Researcher: The target is Small ubiquitin-related modifier 2-like, from Oleaceae: MAVNSNGKRPLEMPIDHPKIKLCIKTQDGDEVYYRVRRDRKIHSLLMAYCKEKNFEYEVMRFVYDGRRLDVKKTPDEIGMEDEDSIDAFTHGSGGGYLTMTLG

The starting minibinder is: SYAEIIATLEIIHAILKLITQILQILKDIAKANGDKRLANFVAARLKIFLARKRQVGEQIRYYKKLLRLENGGETPEEEDRRRGIIDIQ

Co-folded model of the target and the binder:
């Protein structure tokens, strides 16, 4: 069933959507957007990102809201919201002072 | 107006975010001190404020979508297609 977005149907306020959209910002300025479940460990998203970019997961560092991600936590446990961003870095790429969160 | 509602909600959201950041720090300190009772108490409060912050964030995004549609802008489906969103199972 397709949602008709021609403006005839009023938008309903979203409540407890099971998936959210997250952005992973690469060091080179690229942005990759994902839709993920709020109740699944963030590790699965990070693995998918590394596969997509052909990066080795073990040399990557991921930062959200100025803190290194605990990959065992879900977006809900971390406090991530729809449209939030994660910063991705490779080993030796300039460390923690380059981490930024964009809301 | 939608713009005024959004501006008010953004302020509330920022305050809630600050509260959650403070609670996260307090939880980390309690854990570092081995104070499990305080850590559990703070964690319970953090969960409540994170849920409220998320609810306010959803309201902001809702009104932003209404404003965009009122101005003849891009639909959510068009935006997702343009971004090339990847669905994680």
């Amino acid at each position: 069933m397709a949602v008709n977005s021609n403006g005839k149907r009023p938008l309903e306020m979203p409540i407890d959507h099971p998936k959210i959209k997250l952005c992973i910002k690469t060091q080179d300025g690229d942005e990759v957007y994902y839709r993920v479940r709020r109740d699944r460990k963030i590790h699965s998203l990070l693995m998918a990102y590394c596969k997509e970019k052909n990066f080795e997961y073990e040399v990557m560092r991921f930062v959200y809201d100025g803190r290194r991600l605990d990959v065992k936590k879900t977006p809900d446990e971390i406090g991530m919201e729809d449209e939030d961003s994660i910063d991705a870095f490779t080993h030796g790429s300039g460390g923690g002072y380059l981490t930024m969160t964009l809301g | 107006s939608y713009a005024e509602i959004i501006a008010t909600l953004e302020i509330i959201h920022a305050i809630l975010k600050l509260i959650t950041q403070i609670l996260q720090i307090l939880k980390d300190i309690a854990k570092a001190n081995g104070d499990k009772r305080l850590a559990n108490f703070v964690a319970a409060r953090l969960k409540i404020f994170l849920a409220r912050k998320r609810q306010v964030g959803e309201q902001i995004r809702y009104y932003k979508k209404l404003l965009r549609l009122e101005n003849g802008g891009e639909t959510p489906e068009e935006e997702d297609r343009r971004r090339g969103i990847i669905d994680i199972q």

Modeller: Every structure and binding effect here is a computational prediction, not a measurement.

Researcher: The first mutant combines binder edits K53Y, G84P and I88L. On the target, K53 bonds to E81 and G79's backbone, G84 grazes Y33, and strand residue I88 rests against Y34 and V36. Should I worry about binding?

Modeller: Yes, it is predicted to worsen sharply. No reliable pose emerges, so the cause is unclear. The start remains the incumbent.

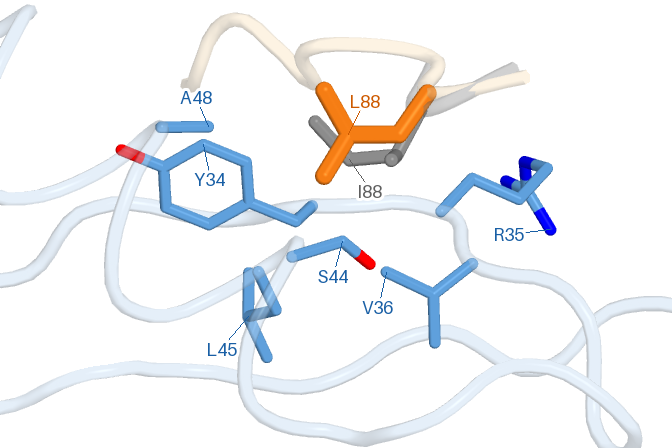
I88L near target Y34, V36, L45 and A48, with old side chain gray, new orange and target residues blue. The close-ups each come from a single predicted structure, whose polar contacts are dashed; the description keeps to bonds found in a majority of the models.

Researcher: Does I88L with K17R make the binder less sticky? K17, in helix 1, pairs with target D65.

Modeller: No, it is modelled as about equally sticky, and isn't kept. Arginine preserves the salt bridge. L88 reaches target L45 and A48, while helix 2 loses packing on target L11. Leucine alone probably doesn't explain the previous collapse.

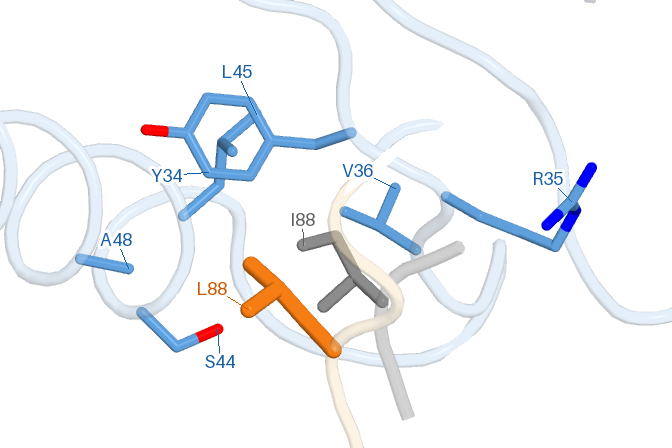
I88L beside target Y34, V36, L45 and A48.

Researcher: R54, in helix 2, bridges to target D16 and lies against R38. Does R54Q hurt or help?

Modeller: It hurts predicted binding. Glutamine keeps only the backbone bond to target E81, suggesting that arginine's charge and reach matter.

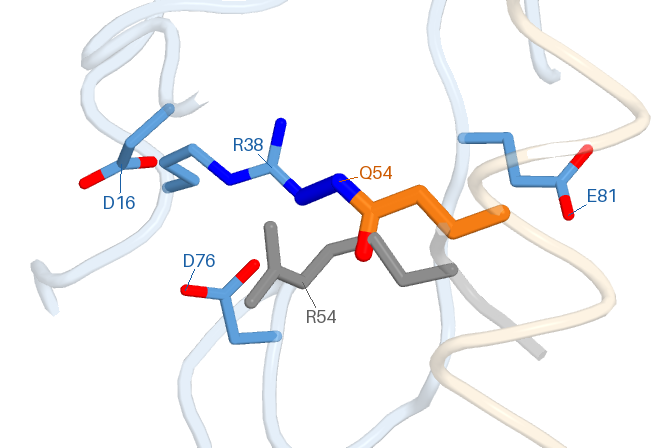
R54Q among target D16, R38, D76 and E81.

Researcher: Might Q21M with K65Y wreck binding? Binder Q21 only brushes target D65, and binder K65 brushes target L11.

Modeller: No, predicted binding hardly moves. Neither replacement finds a lasting partner, and the incumbent stays.

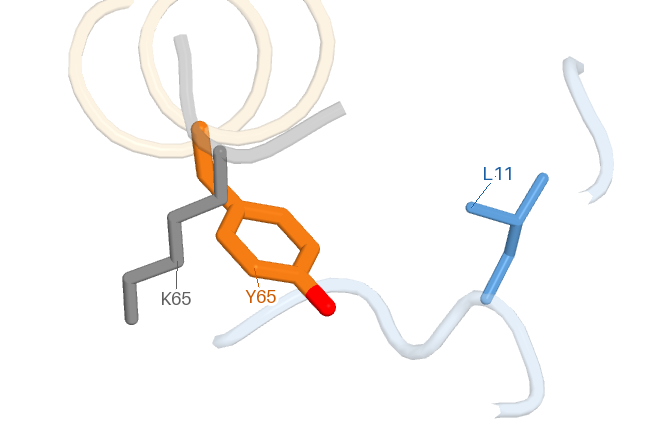
K65Y near target L11.

Researcher: R61, in helix 2, pairs with target E81 and D82, and I88 touches target Y34 and V36. Is R61K with I88M less sticky?

Modeller: Yes, in the predictions. M88 adds target A48, but lysine holds only D82. Arginine's broader charged tip may suit this acidic loop better, though either edit could be responsible.

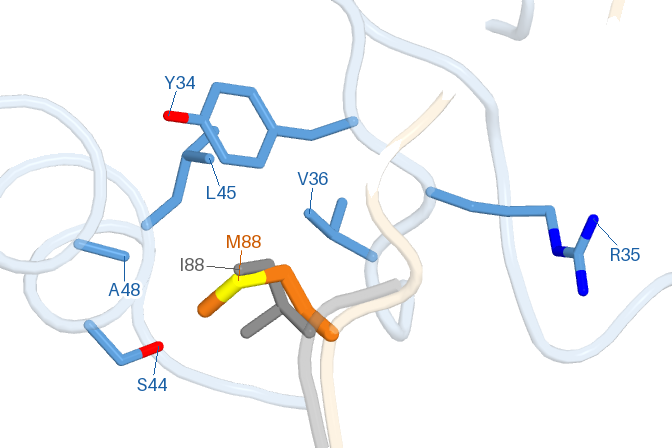
I88M beside target Y34, V36 and A48.

Researcher: Say whether I25D with Q89N hurts or helps. I25, in helix 1, has no regular partner, and terminal Q89 makes a backbone bond to target R40.

Modeller: Neither, computationally, so both are dropped. N89 retains that bond, and D25 gains a salt bridge with target R67 without evident benefit.

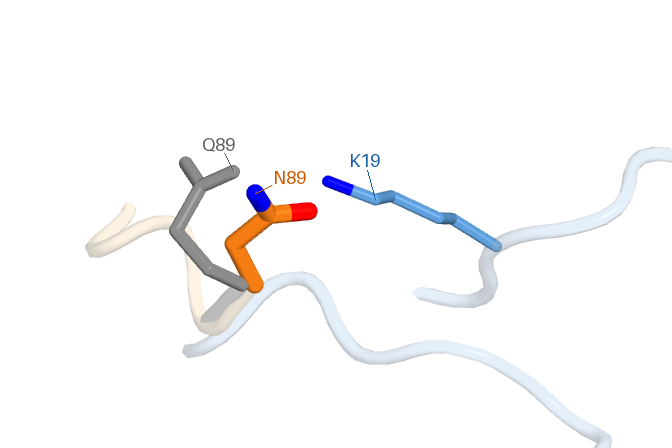
Q89N near target K19.

Researcher: Should R54H with T75R worry me? R54 bridges to target D16, while loop residue T75 has no stable contact.

Modeller: Yes, predicted binding falls steeply. Histidine hydrogen-bonds to target R38 but loses D16, and R75 finds nothing. That fits a need for arginine at 54, although T75R may contribute.

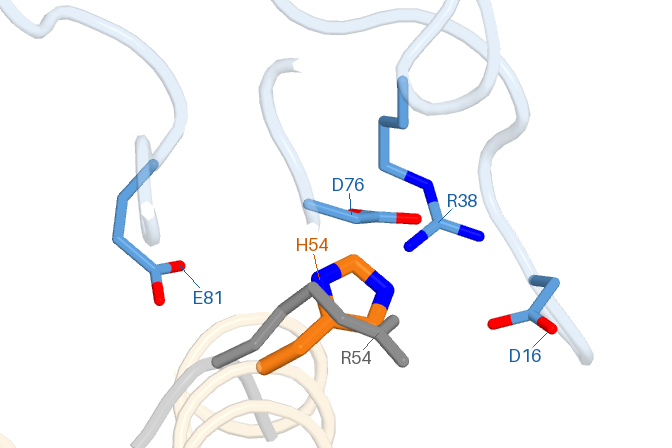
R54H among target D16, R38, D76 and E81.

Researcher: Does pairing the unengaged I25's edit, I25D, with I85V reduce stickiness? I85, just before the strand, leans on target K21, Y33 and R35.

Modeller: No, it is predicted to be stickier and becomes the incumbent. D25 pairs with target R67, and V85 adds Y34. Since I25D earlier brought no gain, the smaller valine may fit better, but neither edit is isolated.

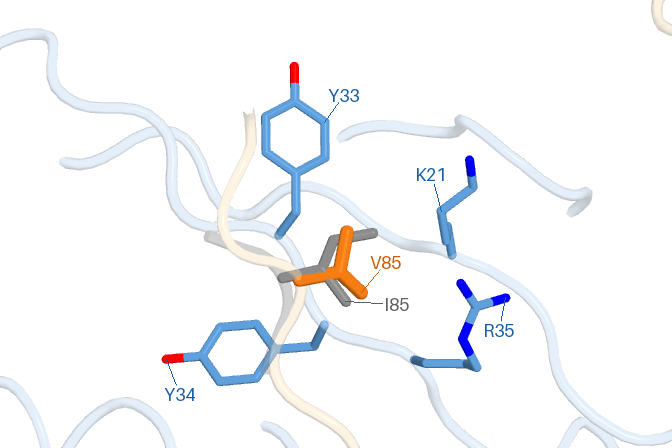
I85V against target K21, Y33, Y34 and R35.

Researcher: Binder K65, in helix 2, now rests on target L11. Does K65D hurt or help?

Modeller: It helps predicted binding and is carried forward. Aspartate still touches L11, while binder R61 swaps its salt bridges from target E81 and D82 to E83. These contacts don't clearly explain the gain.

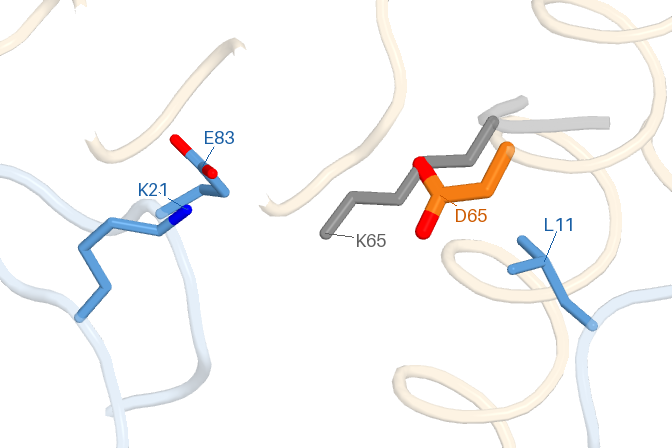
K65D with target L11, K21 and E83.

Researcher: Could L50M with L69E spoil binding? In helix 2, L50 skims target D76, E77 and G79, and L69 covers target L11.

Modeller: Yes, the prediction worsens. M50 reaches target I78, but E69 lets go of L11. A charge may be a poor partner for that leucine, though the edits aren't separated.

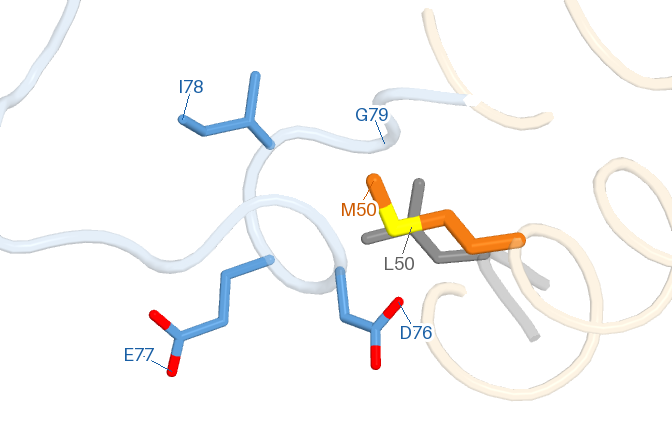
L50M beside target D76, E77, I78 and G79.

Researcher: H13, in helix 1, hydrogen-bonds to target E81. Is H13M less sticky?

Modeller: Yes, as modelled. Methionine still touches E81 but cannot donate a hydrogen bond, which probably accounts for the loss.

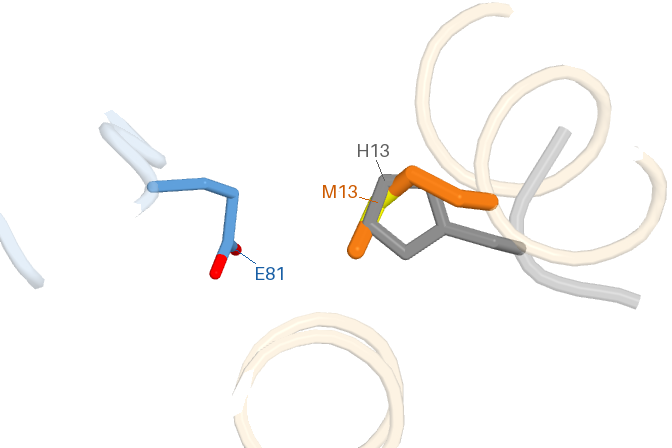
H13M next to target E81.

Researcher: Binder D65 touches target L11. Does D65M hurt or help?

Modeller: Neither, by prediction, so aspartate stays. Methionine leaves L11, and binder R61 returns to target E81 and D82. Apparently neither the negative charge nor R61's shift is essential.

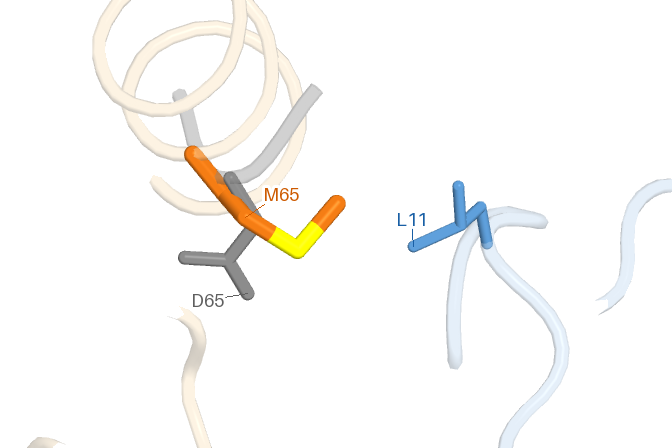
D65M near target L11.

Researcher: I'm worried about R61D, L69Y and P76I together. R61 pairs with target E83, while L69 and helix 3's P76 touch target L11. Should I be?

Modeller: Yes, a large loss is predicted. Both replacements near L11 lose it, and D61 sits near target D82. Charge repulsion is a plausible contributor.

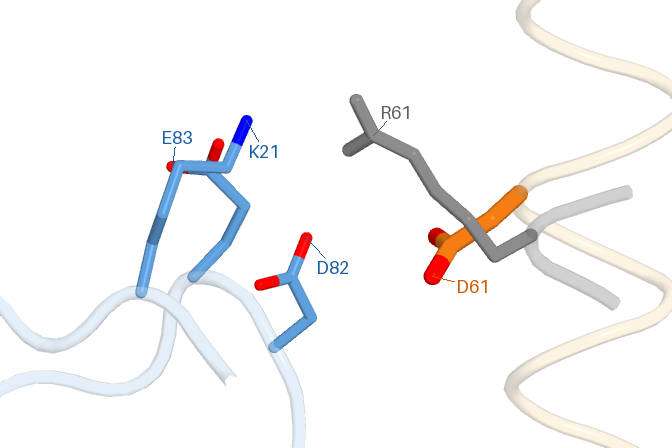
R61D among target K21, D82 and E83.

Researcher: Do D25S, K53M and V85I lower stickiness? On the target, D25 now only grazes R67, K53 bonds to E81 and G79, and V85 contacts K21 and Y33 through R35.

Modeller: Yes, predicted binding weakens. S25 is unengaged, M53 touches E81 without a salt bridge, and I85 loses Y34. Any of these could matter.

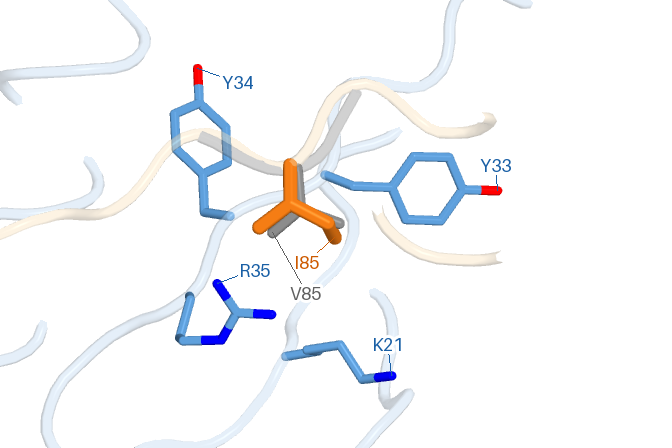
V85I against target K21, Y33, Y34 and R35.

Researcher: Say whether L50F, E79R and I88L hurt or help. On the target, L50 skims D76, E77 and G79, E79 sits near like-charged E83, and I88 touches Y34 and V36.

Modeller: They help predicted binding, giving a new incumbent. F50 lies across target E77, I78 and G79, and L88 again reaches L45 and A48. R79 escapes E83 but neighbours positive target K21. Fuller packing may explain the gain, though no edit earns sole credit.

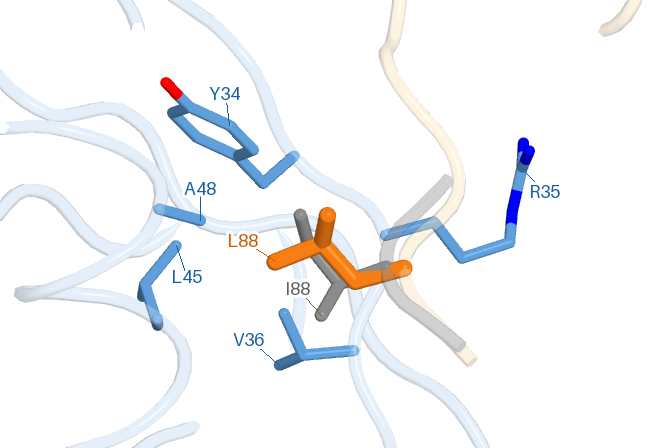
I88L beside target Y34, V36, L45 and A48.

Researcher: Might D80E with D87I damage binding? D80, in helix 3, pairs with target K21 and R35, and strand residue D87 with K19 and R35.

Modeller: Yes, it is expected to decline. E80 keeps only R35, and I87 scarcely reaches its former partners. This basic patch probably prefers well-placed acids.

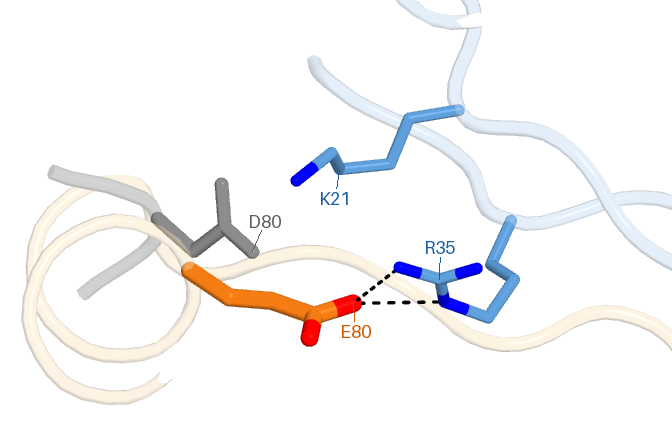
D80E near target K21 and R35.

Researcher: F50 covers target E77 through G79, and R54 now bridges to target D16 and D76. Is F50M with R54Q less sticky?

Modeller: Yes, in the predictions. M50 touches only G79, and Q54 loses the salt bridges. R54Q was unfavorable alone, so methionine's share is uncertain.

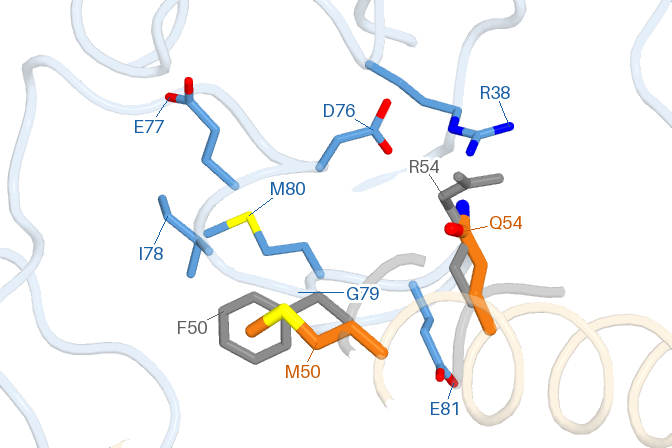
R54Q and F50M near target R38, D76, E77, I78, G79 and E81.

Researcher: Which design is best overall?

Modeller: The incumbent, carrying I25D, L50F, K65D, E79R, I85V and I88L. It has a confidently modelled interface and far better predicted binding than the start: SYAEIIATLEIIHAILKLITQILQDLKDIAKANGDKRLANFVAARLKIFFARKRQVGEQIRYYKDLLRLENGGETPEERDRRRGVIDLQ

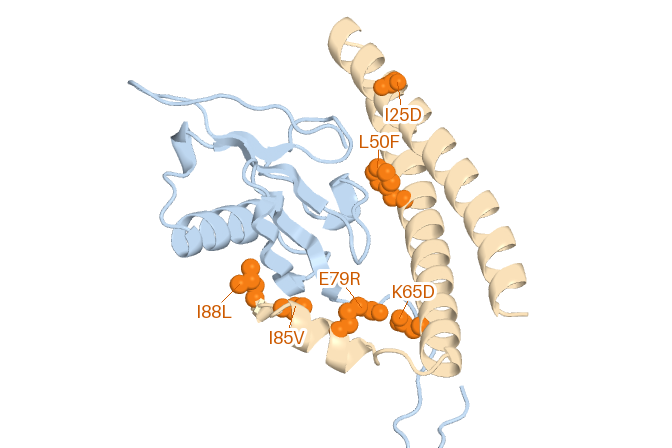
The final complex, with target pale blue, binder pale orange and changed side chains as orange spheres.

Researcher: What does this target want from a binder?

Modeller: The predictions favor a short strand, with binder I86 and L88 pairing along target Y33 to R35, and compact hydrophobic side chains at 85, 86 and 88. Beside it, binder D80 and D87 complement the target's basic K19, K21 and R35.

Facing the target's acids, they favor arginine at 54 and 61, lysine at 53, and a hydrogen-bond donor such as histidine at 13. Binder F50 covers target E77 to G79, Y62 covers L11 to P14, and D25 meets R67. At 65, aspartate or methionine appears preferable to lysine.

The clearest things to avoid, from single edits, are replacing R54 with a neutral residue and removing H13's hydrogen bond. Combined edits also argue, less firmly, against an acid at 61 or 69 and against disturbing D80 and D87.